Side-chain swaps in a nanobody against a Thorarchaeota TPP-binding domain protein

Target sequence: MNTTKFGVPGSLLKDHIGDADIPCTDEGEAMAMACGAWLAGKEPSVYMQNSGLGNCVDIITSLYKPYKIPLPKLLLSLRRKPEHHRFMGSITVKLLRLLEYPQGKVTIIEEK

Starting nanobody sequence: EVQLQESGGGLVQAGGSLRLSCAASGSLSSVILAGWYRQAPGKQREVVAVIHRRGITVYVDSVKGRFTISRDNAKNTVYLQMNSLKPEDTAVYYCNVLIDGEDLLKEWGKGTLVTVSS

Predicted starting complex, target first:
């Protein structure tokens, strides 16, 4: 198995990709573990609900970008409901653009 | 051309402790990222612990609270302190590092065998 999936479990993501190969308690931890997998020569993937992208800003901007470490493939469930998810749902794609996350590495699954 | 040498493995009973060392050859100015990995018989090599340049550490859930990754920049050495060892921790342990200004290492070290008996 050449790819390792790191992620924070969620019901929508479980339906699409099953359980994580390596479940993480925090999305930032998932990104850090993915970096370790990349160091080992693997092509890591990370999955999370879109709200977790905020937990990744520090590691993306302070580790991945400054040292030109390739960002992992990212599978996001995009949640817009109920009302307390609406704002993050409306800004998720904009945040990815601000972070300069490669578009070819992001897959978004819309949650109804 | 950096080479890695793992040491500190051995046979211990469950509940015991070991400290693994990862020495890097050559004159290295800084470690951006270091990791410990393990490979049990018949399984793929998996990440166990990672330490980043700011000292931030992360661990796979199965070792949280029991293992501690650290580094000594003066000795150019990365450590893995393993406490409360379980038979499930039995594996060959490897390290890897990313050094500022260097490419990924082309070869793994030989690793160090940790055997935990019940």
């Amino acid at each position: 198995m050449n790819t390792t999936k790191f992620g924070v479990p969620g019901s929508l993501l479980k339906d699409h990709i099953g359980d994580a190969d390596i479940p993480c308690t925090d999305e930032g931890e998932a990104m850090a573990m993915a970096c370790g997998a990349w160091l080992a020569g693997k092509e890591p993937s990370v999955y999370m609900q879109n709200s977790g992208l905020g937990n990744c800003v520090d590691i993306i901007t302070s580790l991945y970008k400054p040292y030109k470490i390739p960002l992992p493939k990212l599978l996001l469930s995009l949640r817009r409901k109920p009302e307390h998810h609406r704002f993050m749902g409306s800004i998720t794609v904009k945040l990815l653009r601000l972070l300069e996350y490669p578009q070819g590495k992001v897959t978004i699954i819309e949650e109804k | 051309e950096v080479q890695l040498q793992e040491s500190g493995g051995g046979l211990v009973q469950a509940g015991g402790s070991l400290r693994l060392s990862c020495a890097a050859s050559g004159s290295l100015s800084s470690v951006i990222l270091a990791g410990w990995y393990r490979q049990a018989p018949g399984k793929q090599r998996e990440v166990v612990a990672v330490i980043h340049r700011r000292g931030i550490t992360v661990y796979v859930d199965s070792v949280k609270g029991r293992f501690t990754i650290s580094r000594d920049n003066a000795k150019n050495t990365v450590y893995l302190q393993m406490n409360s060892l379980k038979p499930e921790d039995t594996a060959v342990y490897y390290c890897n590092v990313l050094i500022d200004g260097e490419d990924l290492l082309k070869e793994w070290g030989k690793g160090t065998l940790v055997t935990v008996s019940s």

The target is a thiamine pyrophosphate enzyme N-terminal TPP-binding domain-containing protein from a Thorarchaeota archaeon. Its site has a largely nonpolar helical surface (A32, M33, C35, G36, W38, L39, A40 and L63), bordered by the acidic E29 and D58 and a loop carrying Y67 and I69. The nanobody meets it with all three CDRs and part of its framework. Numbering runs sequentially along each chain, without an antibody scheme.

Every structure and binding outcome here comes from computation, and none from experiment. Each trial makes swaps in the binder and is compared with the parent, the best design so far.

1. Do L33->W, R53->Q, R54->K and D100->Y leave the binder's affinity intact? No, predicted affinity drops sharply, and the parent stays. In the parent, L33 rests on target C35 and L39, R53 hydrogen-bonds to target Y67, R54 forms a salt bridge with target D58, and D100 grazes target Y67. The variant cannot be placed reliably. Tryptophan may be too bulky at 33, but no one swap can be blamed.

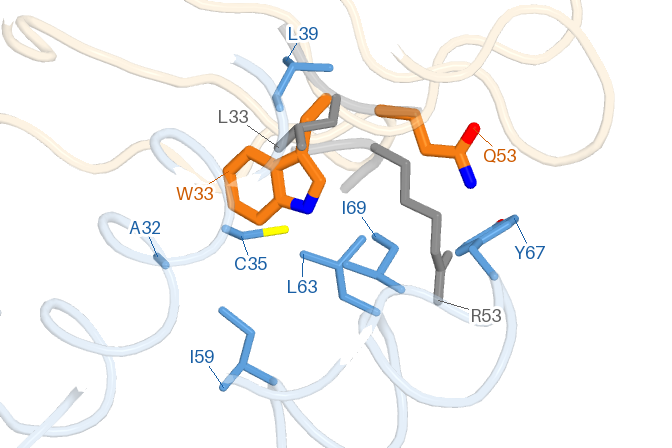
L33->W and R53->Q laid onto the parent's pose, with old side chains gray, new ones orange, and target residues including C35, L39 and Y67 blue. Only one of the repeated predictions is pictured each time, with dashes for its possible hydrogen bonds; the description keeps to bonds found in a majority of the models.

2. In the computational model, does R54->V tighten or loosen the complex? Neither; the modelled complex ranks about the same, and the parent is kept. Arginine pairs with target D58, whereas the short, uncharged valine makes no lasting contact. The salt bridge apparently adds little, perhaps because water competes for both charges.

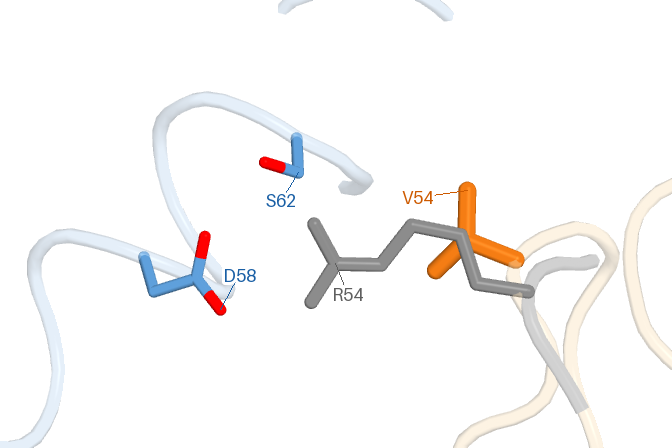
R54->V beside target D58 and S62.

3. What would you expect I32->T, R53->M, N96->F and V97->H to do to binding strength? Probably weaken it greatly, so the swaps are dropped. The parent's I32 and R53 lie against target Y67, while N96 hydrogen-bonds to the backbone of target L39, which V97 brushes. No dependable pose emerges. Phenylalanine cannot reproduce asparagine's side-chain hydrogen bond, one of several possible costs.

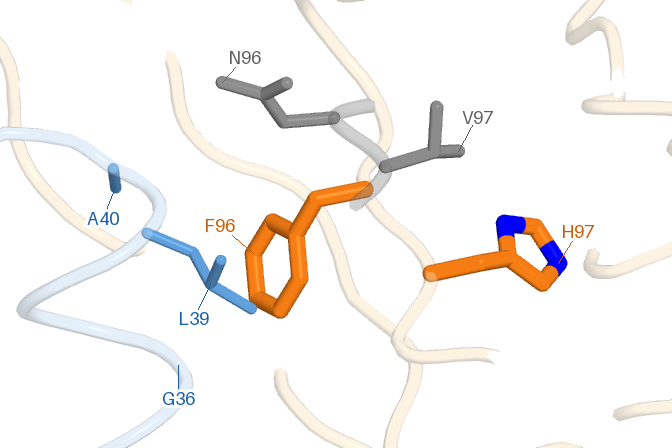
N96->F and V97->H near target G36, L39 and A40.

4. Does affinity survive L33->A, V50->T, R53->N and Y59->K? No, computed affinity falls steeply, and the parent stands. Binder V50 and Y59 only skim the helix around target M33, but L33 sits against target C35 and L39, and R53 engages target Y67. Shortening those last two could leave gaps, although the variant's placement is too uncertain to show this.

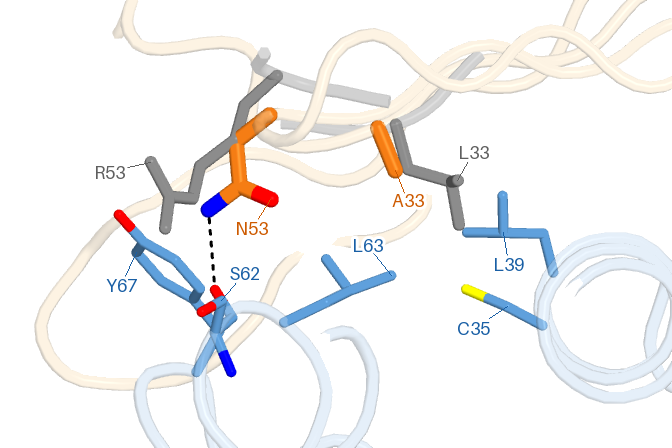
R53->N and L33->A with target C35, L39, L63 and Y67.

5. In the model, do I32->M, L33->F, R53->S and R54->L tighten or loosen the complex? They loosen it, and none is carried forward. Binder M32 keeps target Y67, and F33 spreads over target A32, C35, G36 and L63. However, S53 loses target Y67, and L54 cannot pair with target D58. Elsewhere, binder V50 gains packing, K64 loses its salt bridge to target E29, and L98 trades target W38 for Y67. The losses seem to outweigh the added packing.

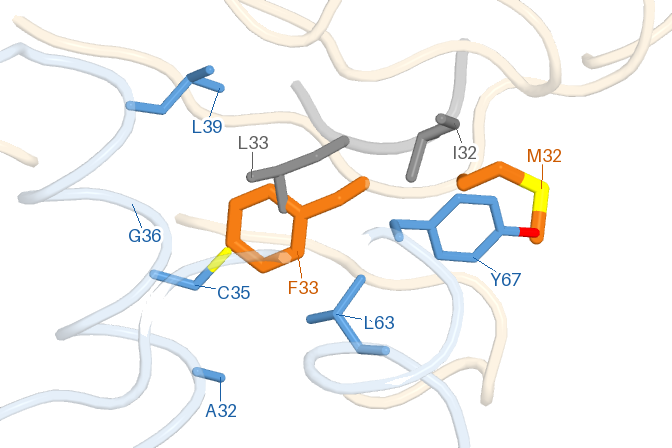
L33->F and I32->M against target C35, G36, L63 and Y67.

6. What, if anything, should L98->F do to the strength of binding? Probably weaken it severely, leaving the parent in place. Leucine fits against target W38 and I69, and with phenylalanine the model finds no convincing arrangement. Both are hydrophobic, so the rigid ring may fit poorly among this parent's other side chains, but the contacts do not explain the result.

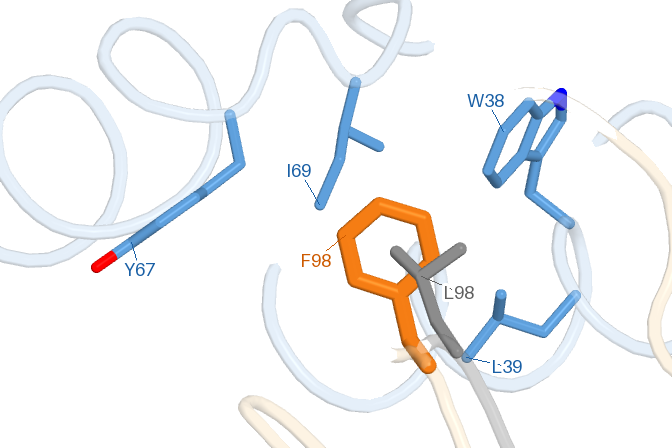
L98->F among target W38, L39, Y67 and I69.

7. Does Y59->F leave affinity intact? Yes, predicted affinity is about the same, and the parent is retained. Either ring makes only glancing contact with target M33, which suggests that the tyrosine hydroxyl does little at this interface.

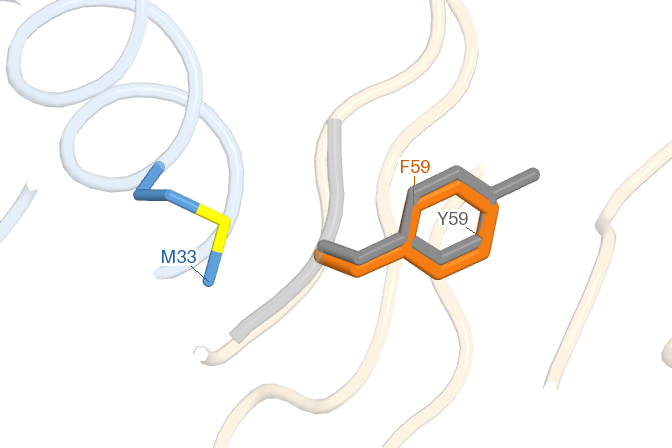
Y59->F next to target M33.

8. Is the modelled complex tighter or looser with A34->M, R54->Y, Y59->L and L98->W? It is much looser, so the parent remains. Before the swaps, A34 and Y59 lightly touch target L39 and M33 respectively, R54 pairs with target D58, and L98 meets target W38 and I69. Afterwards there is no trustworthy pose. Enlarging both 34 and 98 may crowd the target helix.

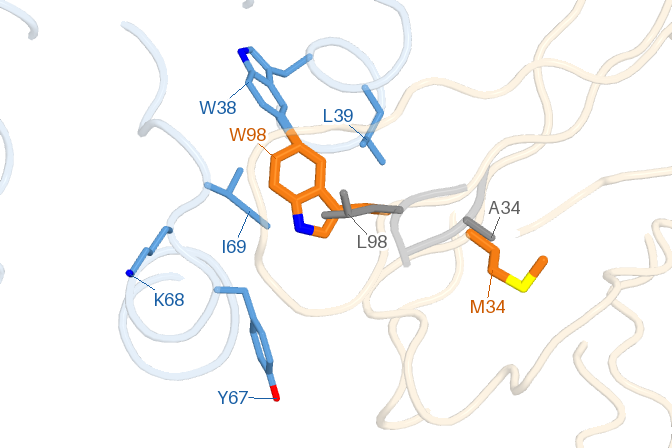
L98->W and A34->M near target W38, L39 and I69.

9. How would you expect A34->F, R54->E, N96->V and L104->M to affect binding? They probably weaken it a great deal, and are discarded. The model cannot settle on a placement, so only the parent offers clues. Phenylalanine adds bulk near target L39, glutamate brings a like charge toward target D58, and valine removes the amide that bonds to the target backbone. Methionine also replaces a leucine lying on target W38 and L39. Any of these could contribute.

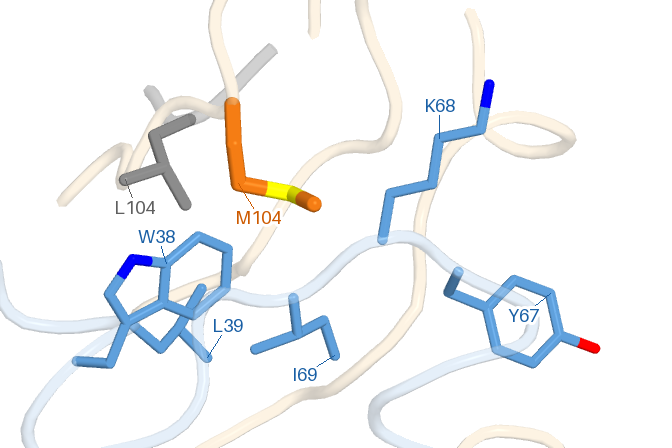
L104->M laid onto the parent's pose, by target W38, L39 and I69.

10. Is affinity preserved after I32->V, R53->K, R54->G and V58->F? No, it is predicted to drop heavily, and the parent is unchanged. The first three swaps alter side chains facing target Y67 and D58, while binder V58 nestles against target E29, A32 and M33. A ring may not fit so close to that helix, though without a credible pose this remains a guess.

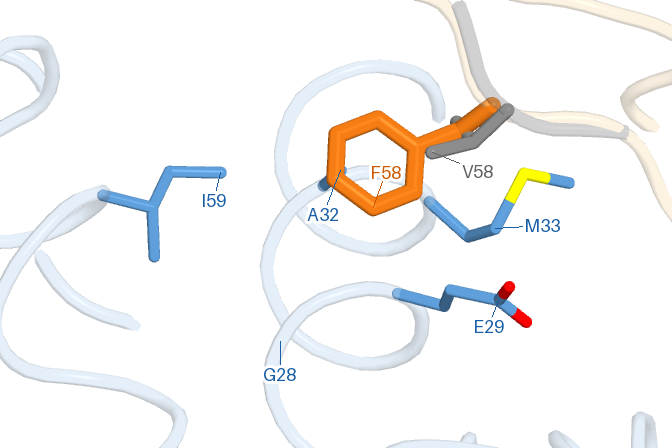
V58->F laid onto the parent's pose, facing target E29, A32 and M33.

11. In the model, do L33->F, R53->K, I56->K and L98->F tighten or loosen the complex? They tighten it, and all four pass into the new parent. Binder F33 keeps target C35 and exchanges L39 for G36 and L63, while binder F98 adds target L39 to W38 and I69. Binder V50 gains target A32, K53 loses the hydrogen bond to target Y67, and position 56 still has no stable partner. L98->F fares badly alone, and L33->F belongs to a losing set in trial 5, so the rings may complement each other, though the lysines could also matter.

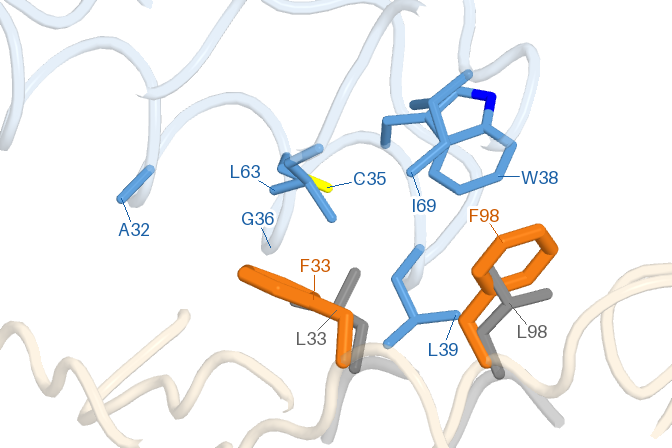
L33->F and L98->F against target C35, G36, W38, L39, L63 and I69.

12. What would you expect from V50->F, R54->K, Y59->N and F98->Y? Probably much weaker binding, so the parent from trial 11 stays. There, V50 lies on target A32 and M33, Y59 grazes that methionine, R54 bonds to target D58 and S62, and F98 covers target W38, L39 and I69. The variant has no reliable placement. Crowding at 50 or a hydroxyl in the nonpolar surroundings of 98 could be responsible.

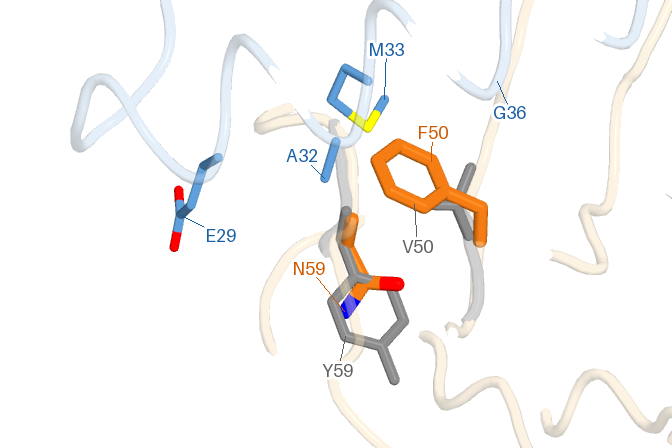
V50->F and Y59->N laid onto the parent's pose, near target A32 and M33.

13. Do I32->M, F33->I, F98->V and L104->Y leave affinity intact? No, predicted affinity plunges, and the swaps are set aside. Smaller, branched side chains replace the rings covering target C35, G36 and L63 and target W38, L39 and I69. The other swaps change binder residues lying on target Y67, W38 and L39. Lost hydrophobic packing is plausible, but no firm pose confirms it.

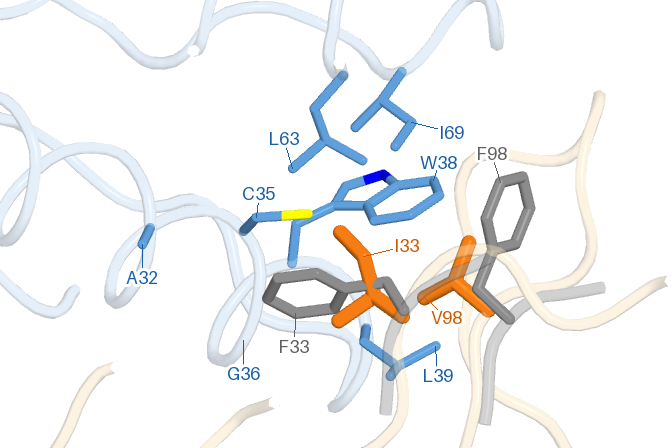
F33->I and F98->V laid onto the parent's pose, with target C35, W38, L39 and L63.

14. Do V50->P, R54->K, V58->L and F98->Y tighten or loosen the computed complex? They loosen it greatly, and the parent holds. Binder V50 and V58 both contact target A32 and M33; proline could distort the strand there, and leucine needs more room. Lysine may not match arginine's bonds to target D58 and S62, and tyrosine again brings a hydroxyl toward target W38 and I69. The variant's placement is uncertain, and these causes cannot be separated.

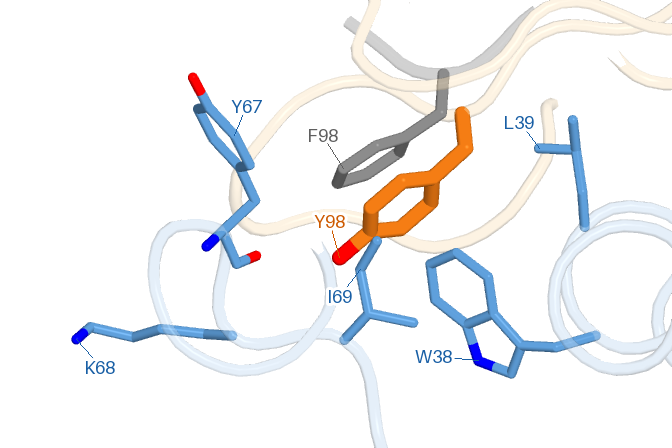
F98->Y laid onto the parent's pose, among target W38, L39 and I69.

15. What, if anything, would F98->A do to binding strength? Probably weaken it drastically, so F98 is kept. Alanine still reaches target L39 but loses target W38 and I69. Since this swap comes alone, it is good evidence that the modelled interface needs a substantial hydrophobic side chain here.

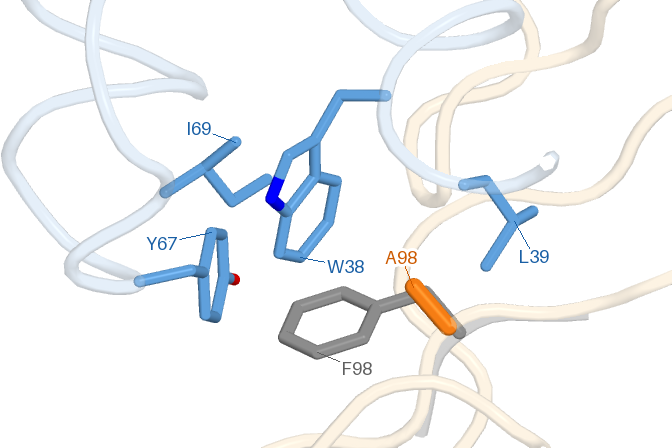
F98->A beside target W38, L39 and I69.

16. Does V58->A leave the binder's affinity as it is? No, predicted affinity actually increases, and this variant becomes the parent. Alanine keeps target E29 and M33 while giving up target A32. Nearby, binder H52 now rests on target S62 and hydrogen-bonds to its backbone. Trimming the side chain may let CDR2 settle more comfortably against the target.

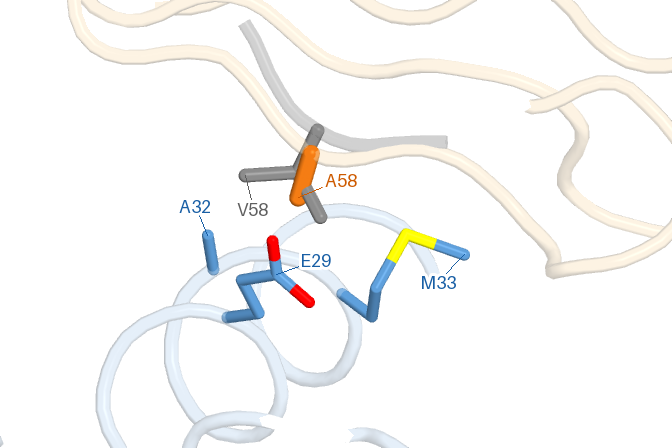
V58->A facing target E29, A32 and M33.

17. In the model, do V31->I, H52->T, K56->Y and D100->Y tighten or loosen the complex? They tighten it, and all four are carried forward. Binder K56, which in this parent pairs with target D58, gives way to a tyrosine that lies on target A32 and hydrogen-bonds to the backbone of target E29. T52 loses target S62 and only brushes target L63. Y100 meets target Y67, as the aspartate does, and position 31 has no consistent contact either way. The tyrosines plausibly repay the loss at 52 with broader packing, but neither is tested alone.

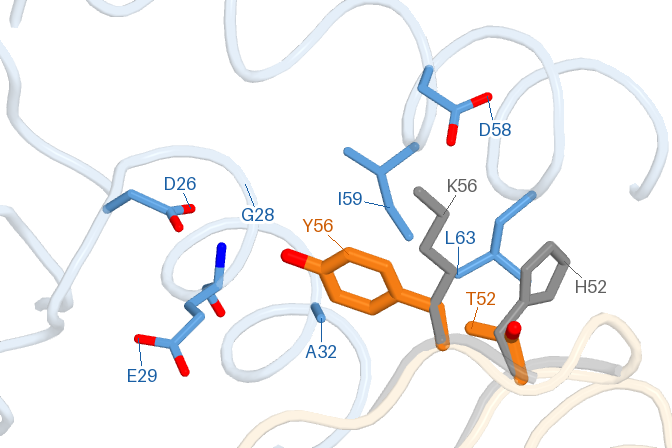
K56->Y and H52->T near target E29, A32, D58 and L63.

18. What would you expect I32->L, R54->K, Y59->Q and F98->L to do to binding? Probably weaken it, so the parent stays. The main partners persist: L32 has target Y67, K54 has target D58, Q59 skims target M33, and L98 has target W38 and I69. Position 54 does lose its packing against target S62, and leucine offers less surface than phenylalanine, but the contacts give no clear explanation.

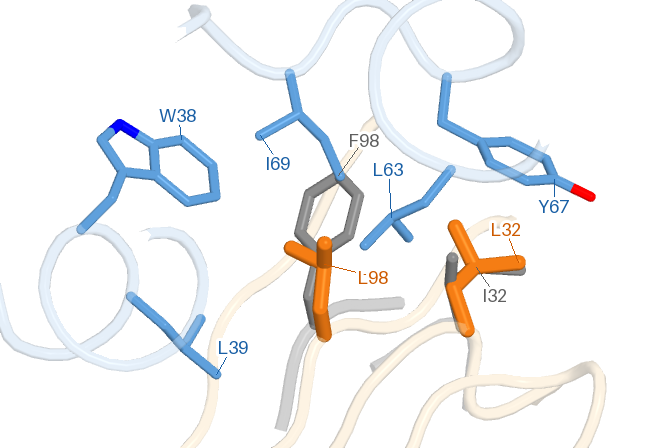
F98->L and I32->L with target W38, Y67 and I69.

The best design comes from trial 17 and is predicted to bind far better than the start, with a confidently modelled interface. Relative to the start it carries V31->I, L33->F, H52->T, R53->K, I56->Y, V58->A, L98->F and D100->Y.

Final nanobody sequence: EVQLQESGGGLVQAGGSLRLSCAASGSLSSIIFAGWYRQAPGKQREVVAVITKRGYTAYVDSVKGRFTISRDNAKNTVYLQMNSLKPEDTAVYYCNVFIYGEDLLKEWGKGTLVTVSS

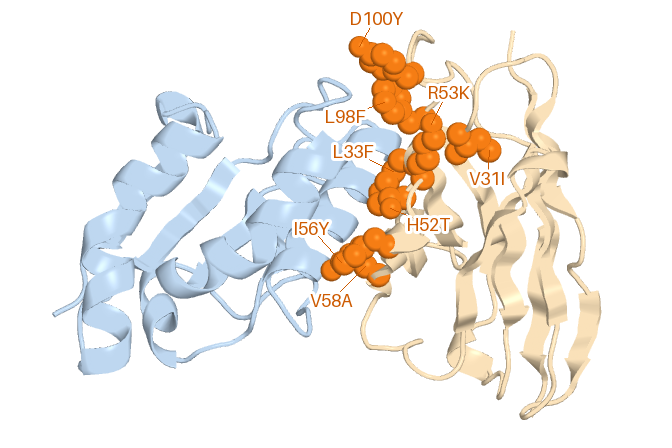
The whole final complex, with the target pale blue, the binder pale orange, and side chains that differ from the start as orange spheres.

For this target, the predictions favor a hydrophobic center with phenylalanine at both binder positions 33 and 98, the first over target C35, G36, L39 and L63 and the second against target W38 and I69. Along the helix bearing target E29, A32 and M33, they favor a small alanine at 58, accompanied by valine at 50 and a tyrosine at 56 that reaches the target backbone. Binder I32 and Y100 supply nonpolar surface for target Y67.

The best model also keeps binder N96 and L104 against target L39 and W38. Its framework contacts, never varied here, come from Y37, V47 and W108, along with the K64 salt bridge to target E29. The charge at binder 54 and the hydroxyl at 59 appear dispensable, at least in the starting design.

The predictions most clearly disfavor alanine at 98, or phenylalanine introduced there alone. Less certainly, because these swaps come in groups, they disfavor tryptophan or small residues at 33, tyrosine or tryptophan at 98, added bulk at 34, 50 or 58, and replacing the asparagine at 96.